The target is a bacterial protein containing a cupin type-2 domain, a fold built around a small β-barrel. The site considered here combines an exposed strand and neighbouring loops, where acidic side chains lie among hydrophobic and aromatic ones. The binder is a nanobody, and both chains are numbered sequentially rather than by an antibody scheme. All structures and binding effects are computed, not measured.

Target sequence: MNLFDNVPTNLPSELVEVLAEGQSVRIERIVSTGHTTEPGTWYDQEQDEWVVVLKGEAKLSFDDGEPVTMKPGDHLLIPAHRRHRVEWTTKKEPTLWLAVFFEKVSGTFLAE

Starting nanobody: EVQLVESGGGLVQAGGSLRLSCVASGITSKFGKLAWYRQPPGNERDWVATIHGTNTMYADSVKGRFTVSRDNAKNTLYLQMNSLEPEDTATYYCWDSYRAIWGQGTLVTVSS

Predicted starting complex, target first:
Amino acid sequence: MNLFDNVPTNLPSELVEVLAEGQSVRIERIVSTGHTTEPGTWYDQEQDEWVVVLKGEAKLSFDDGEPVTMKPGDHLLIPAHRRHRVEWTTKKEPTLWLAVFFEKVSGTFLAE
Amino acid sequence: EVQLVESGGGLVQAGGSLRLSCVASGITSKFGKLAWYRQPPGNERDWVATIHGTNTMYADSVKGRFTVSRDNAKNTLYLQMNSLEPEDTATYYCWDSYRAIWGQGTLVTVSS
């Protein structure tokens, strides 16, 4: 099974596929084709998220820090409750993300 | 093979409440990102609410009045609609990001 297989190119909204899920972890394959997080909204999630861009290019915005542009191979850990949004994804090709959501064993800090 | 079936629509007086359901046939807990959209008579389909993992996001026009949730064991997405206004009159659609499919819609009419 290859993450780069069957990448759709014209979606009405981003595709989110759950690849694996356990009691404390969820792994998602995400495909964006120019999509952004809905205007005026932010992700604010209970779990930590480690995310990598495998293809394409994207920009993440945070309400408490500098935006981050992500190219293939770039990865980031987003702590639980750190508000973020997808500001931009390239329209030149699909952006393929691999995201891992997991629970910390100890307390969570929202800021670096 | 997989279908989304919305239900729970109907006629309700302003100030009333409705709970919409969207049931996915033939699958269990593989939802990645689910959303509600609505199409007012003679208008385009507008985003209403999204649930992605533990994140919920709402359009400004429904924030504080509508609540999206899901029950993975029942393969069901819910939209609890409170304090309904005539402007909420629309056909409500669910959208499943994993399969990139829409439901058939359920009509909500809010009378003054």

The starting design, which serves as the initial lead, meets the target through all three CDR loops and framework residue W47. Each mutant is built from the current lead and compared with it.

The first mutant is K33N+Y58M. In CDR1, K33 forms a salt bridge with target E14 and rests against target V16, while Y58 in CDR2 only grazes target T41. The prediction is that the pair weakens binding. The mutant cannot be placed reliably on the target. Loss of the salt bridge is a plausible cause, although the two mutations are not separated.

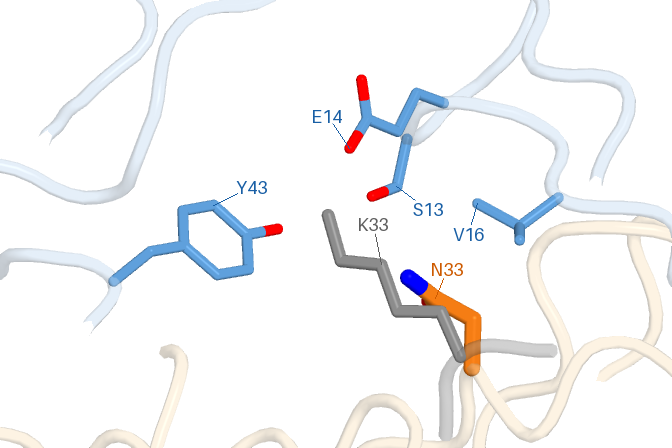
K33N overlaid on the lead's pose near target S13, E14, V16 and Y43, with the old side chain gray, the new one orange and target residues blue. These views use one predicted model apiece and draw its polar contacts as dashes; some don't hold up in repeat predictions, and the text doesn't count them.

S97K alters a CDR3 serine that lies against target V16. Should it be adopted, the target is expected to be held more weakly. No dependable pose emerges; a long, flexible, charged side chain may fit poorly beside this valine.

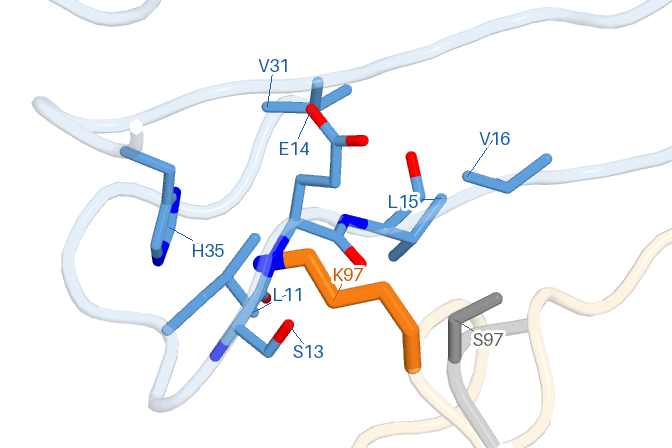
S97K overlaid on the lead's pose, near target E14, L15 and V16.

N55E replaces a CDR2 asparagine that touches target Y43 and Q45 and hydrogen-bonds to the backbone of target D44. In this mutant, the modelled hold on the target is weaker. Its placement is uncertain, but glutamate lacks the amide's hydrogen-bond donor and would bring negative charge to an already acidic loop.

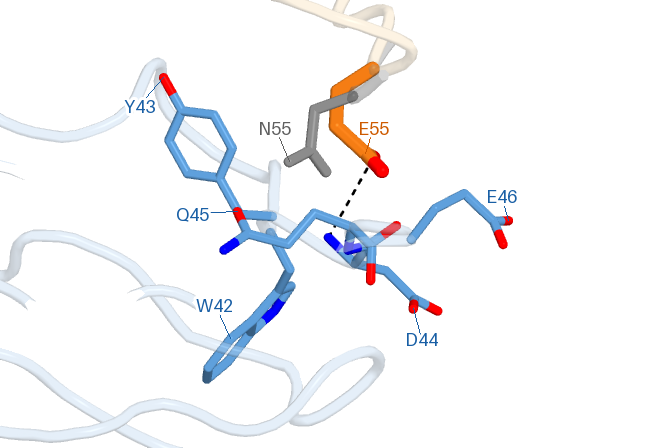
N55E beside target Y43, D44, Q45 and E46.

K33V puts a short hydrophobic residue in place of the lysine that contacts target E14 and V16. Predicted binding goes down. The model settles on no clear pose, and any packing that valine offers apparently cannot make up for the charge pair.

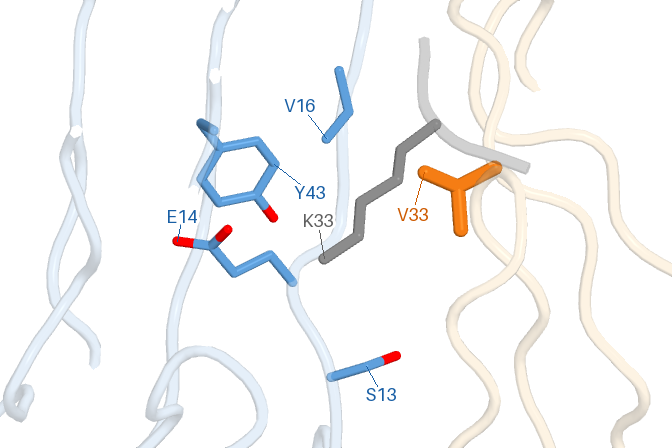
K33V with target S13, E14, V16 and Y43.

H52Q+Y98V changes two loops. In CDR2, H52 touches target V16 and hydrogen-bonds to target E28 and Y43; in CDR3, Y98 leans on target E17. The pair is expected to weaken binding. With no trustworthy pose, the loss could reflect the removal of either ring, or both.

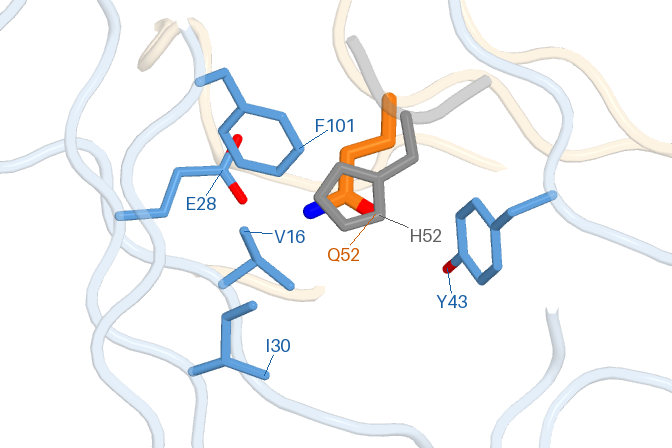
H52Q overlaid on the lead's pose, near target V16, E28 and Y43.

G32A adds a methyl group to a CDR1 glycine in marginal contact with target V16, V18 and E28. With this mutation, the target is predicted to be held about equally tightly. Alanine makes no persistent contact, so it seems to add little, and the lead is retained.

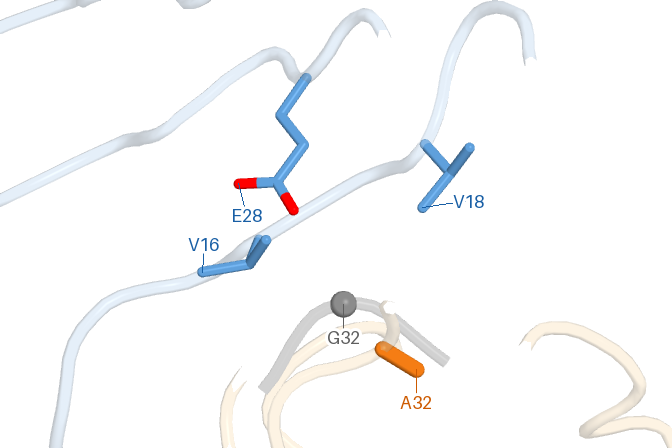
G32A near target V16, V18 and E28.

K33R keeps the positive charge of the lysine that bridges to target E14 and lies on target V16. The mutant's computed hold on the target is weaker. Its pose is unresolved, but the result suggests that charge alone is insufficient and that the broad guanidinium group fits less well than lysine's compact tip.

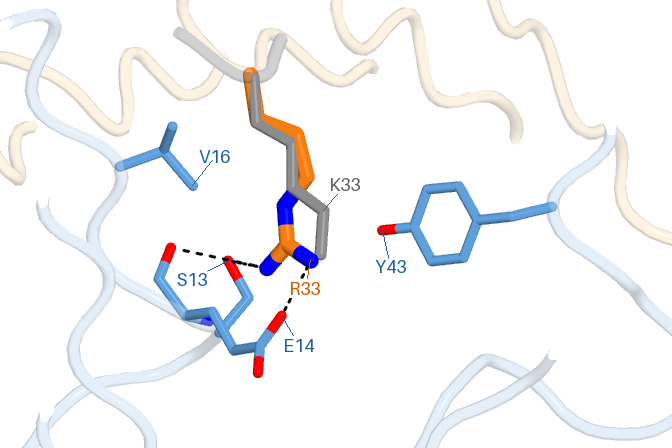
K33R with target S13, E14, V16 and Y43.

N55D exchanges the amide that bonds to the backbone of target D44 for a carboxylate of nearly the same shape. Modelled binding falls, and no reliable pose is found. Since glutamate also fares poorly, the likely problem is the missing donor or the added charge rather than length.

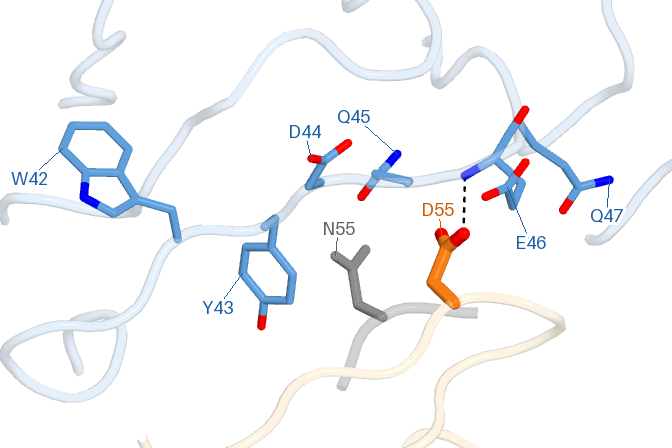
N55D beside target Y43, D44, Q45 and E46.

F31R+N55F replaces a CDR1 phenylalanine that brushes target V18, together with the asparagine set against target Y43, D44 and Q45. The prediction is that the combination weakens binding. The complex is again poorly defined. Removing the N55 amide would fit the earlier losses, but the effect of F31R cannot be read from this pair.

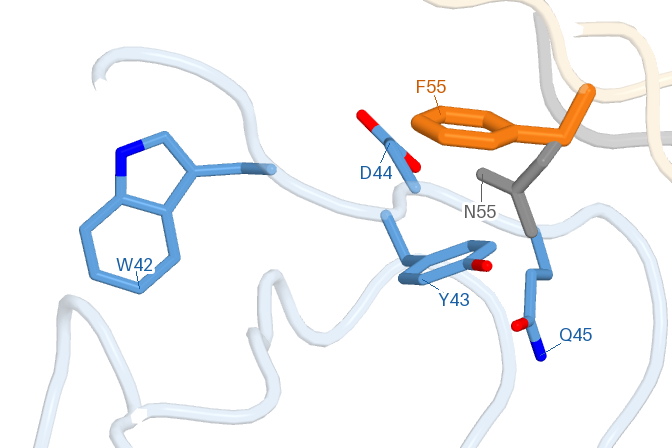
N55F beside target W42, Y43, D44 and Q45.

S97H+Y98H places histidines at the adjacent CDR3 positions that touch target V16 and E17. Should both be adopted, the target is expected to be held far more tightly. H97 hydrogen-bonds to the backbone of target E14, lies against target V16 and pairs with it backbone to backbone. H98 contacts target E17 and V18 and bonds to the V18 backbone. Elsewhere, the K30 backbone, K33 and framework Y37 gain hydrogen bonds to target E21, Y43 and S13, respectively, while H52 leaves target V16. Compact polar rings probably help CDR3 settle along the exposed strand, though neither can be credited alone. This mutant becomes the current lead.

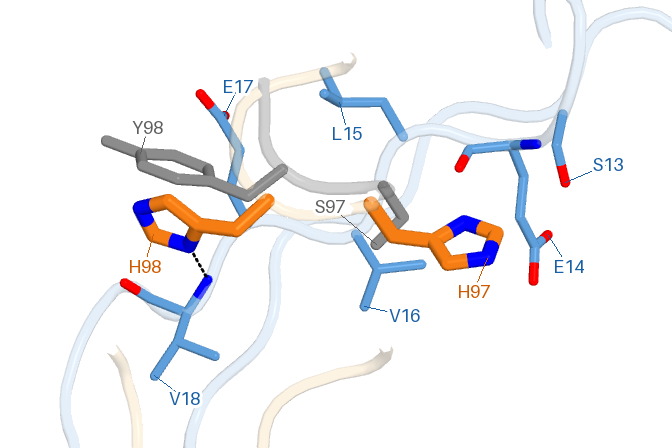
S97H+Y98H along target residues S13 to V18.

F31R is next made on its own, at a phenylalanine that now lies against target E21 and R26. The mutant's predicted hold on the target is stronger, and it becomes the current lead. R31 hydrogen-bonds through its backbone to target E21 and rests against target R26. Arginines can stack despite their like charge, and the target's overall acidity may help, but the contacts do not fully explain the gain.

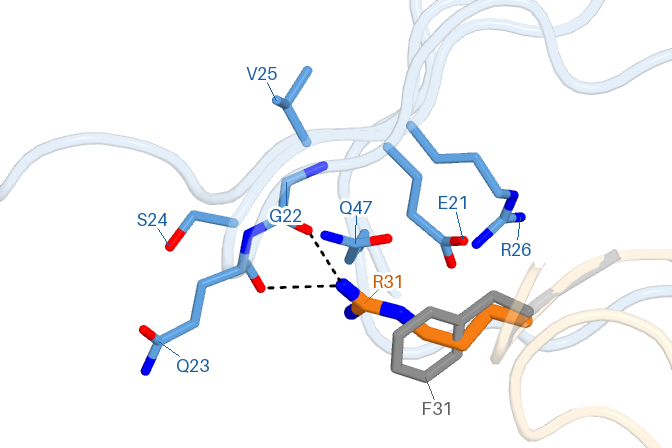
F31R near target E21, R26 and Q47.

G32I+A100K enlarges two small residues: G32 skims target V18, and A100 in CDR3 skims target L11 and L15. Computed binding drops sharply. The nanobody adopts a different pose, in which I32 meets target V16 and K100 finds no lasting partner. Added bulk at either position may be incompatible with the previous arrangement.

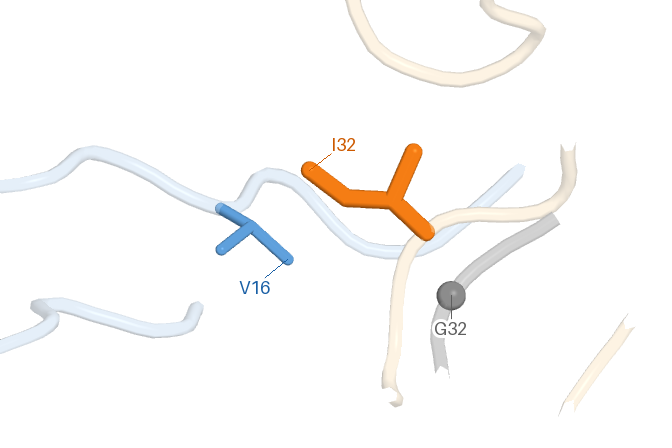
G32I near target V16, with the old binder overlaid on the new pose.

A100Y introduces an aromatic ring at the alanine just within reach of target L11 and L15. It is predicted to weaken binding greatly. Y100 contacts target L11, P12, E14 and L15 and bonds to the backbone of target S13, while R31 and W95 gain hydrogen bonds. However, K33 and Y37 lose their bonds to target Y43 and S13, and W95 leaves target P12. The ring appears to make its own contacts at the expense of more useful ones.

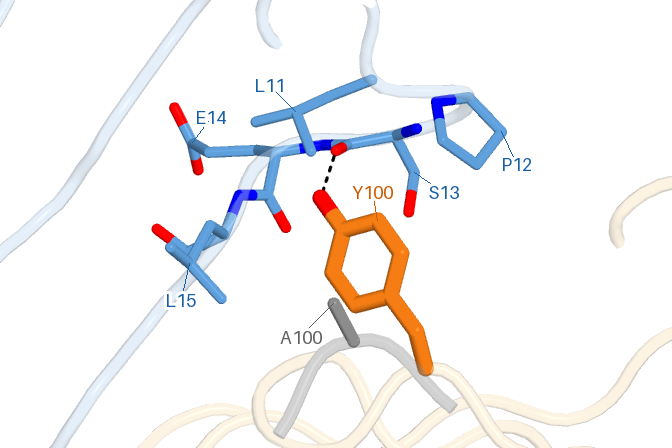
A100Y beside target residues L11 to L15.

H52E+M57F alters two CDR2 residues, the histidine bonded to target E28 and Y43 and a methionine lying across target T41 and Y43. With both in place, the target is expected to be held far more weakly. No credible pose is obtained. A carboxylate facing target E28 would probably be repelled, although this pair does not isolate that effect.

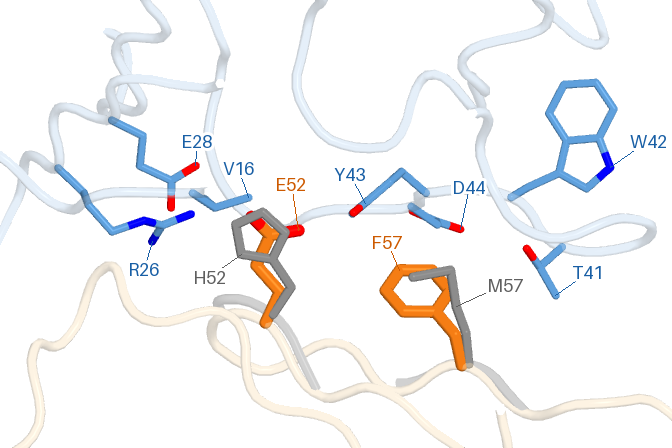
H52E+M57F overlaid on the lead's pose, near target E28, T41, W42 and Y43.

S29I replaces a CDR1 serine that touches target V18 and hydrogen-bonds to target E21. In this mutant, the modelled hold is weaker. I29 keeps no stable contact, and the K30 and R31 backbones lose their bonds to target E21, although R31 now rests against it. The small hydroxyl side chain probably helps position the loop around this glutamate.

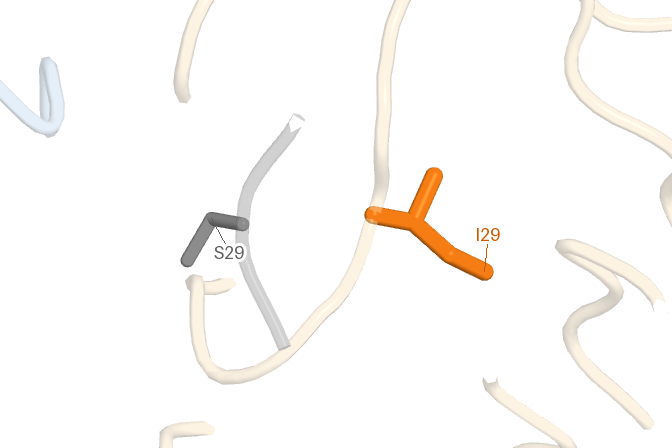
S29I with the old binder overlaid on the new pose and no target residue near enough to be drawn.

T54D+M57F combines mutations at a CDR2 threonine that grazes target E46 and at the methionine on target T41 and Y43. Predicted binding goes up, and both are carried into the current lead. D54 lies against target E46 and bonds to its backbone, while F57 extends the methionine's contacts to target W42. K33 gains a salt bridge and T50 a hydrogen bond with target E38; W47 shifts from target T41 to P39, and H52 fits less closely against target E28. A backbone anchor and broader aromatic packing may both contribute. The presence of F57 here also points to H52E as the likelier cause of the earlier loss.

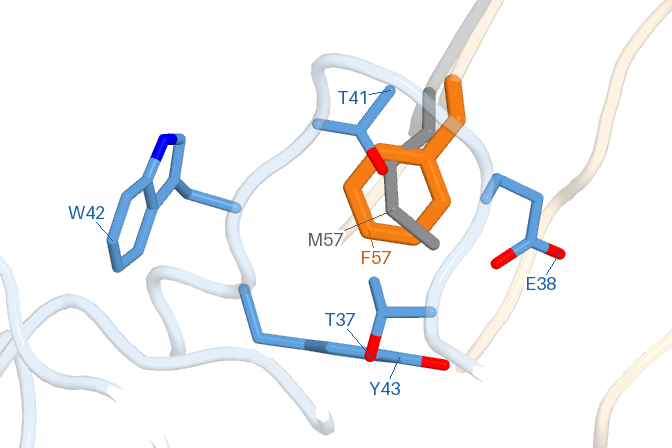
M57F near target E38, T41, W42 and Y43.

S29N+R31Q places amides at the serine contacting target V18 and E21 and the arginine contacting target E21 and R26. The pair is expected to weaken binding. Q31 keeps the backbone bond to target E21 and gains a bond to target R26, but N29 retains only the V18 contact. W47 and T50 also lose packing against target P39 and E38. Relieving the like-charge pairing may not compensate for losing the serine's hydrogen bond.

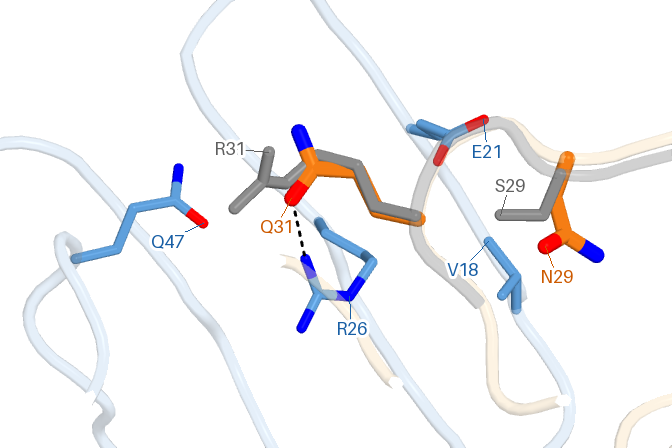
S29N+R31Q near target V18, E21 and R26.

K30S+A100F changes the CDR1 lysine whose backbone bonds to target E21 and the alanine near target L11 and L15. Should the pair be adopted, the target is predicted to be held more weakly. S30 adds a bond to target E21, and F100 covers target L11, P12, E14 and L15. As with A100Y, W95 gains a bond to target S13 while K33 and Y37 lose theirs to target Y43 and S13; the salt bridge to target E38 also disappears. The recurring pattern implicates the ring, although K30S is not tested alone.

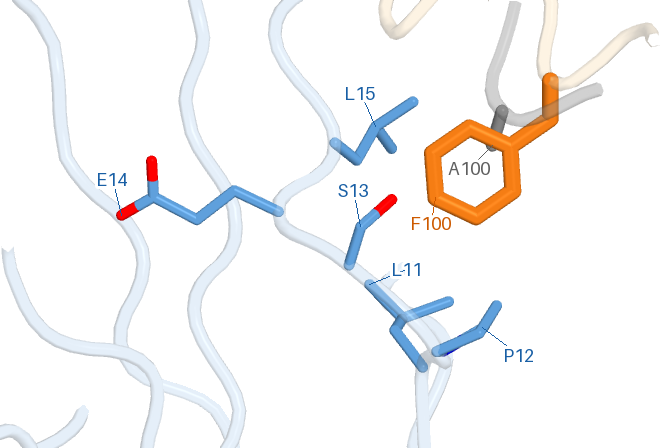
A100F beside target residues L11 to L15.

The best design overall carries F31R+T54D+M57F+S97H+Y98H. It is predicted to bind far better than the starting nanobody, with a confidently modelled interface.

Final nanobody: EVQLVESGGGLVQAGGSLRLSCVASGITSKRGKLAWYRQPPGNERDWVATIHGDNTFYADSVKGRFTVSRDNAKNTLYLQMNSLEPEDTATYYCWDHHRAIWGQGTLVTVSS

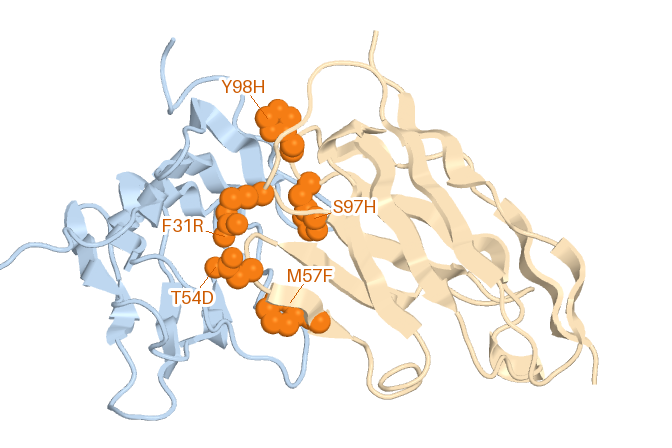
The whole final complex, with the target pale blue, the binder pale orange and the side chains that differ from the start as orange spheres.

The predictions favor a binder that follows the target's exposed strand and answers its acidic groups with well-placed hydrogen-bond donors. The histidine pair at binder positions 97 and 98 engages the target backbone from E14 to V18, while binder Y37, W95 and W102 cover target P12 and S13. Binder position 33 favors lysine specifically, which reaches target E14, E38 and Y43. Around target E21 and R26, the preference is for a small hydroxyl at binder position 29 and arginine at 31. In CDR2, the predictions support histidine at 52 facing target E28 and Y43, a neutral amide at 55 for the target D44 backbone, and the combination of aspartate at 54 with phenylalanine at 57 along the target loop from T41 to E46.

They disfavor acids at binder position 55 and probably 52, lysine at 97, and bulky residues at 29, 100 and possibly 32. On this target, additional contacts appear worthwhile only when the surrounding hydrogen bonds and salt bridges survive.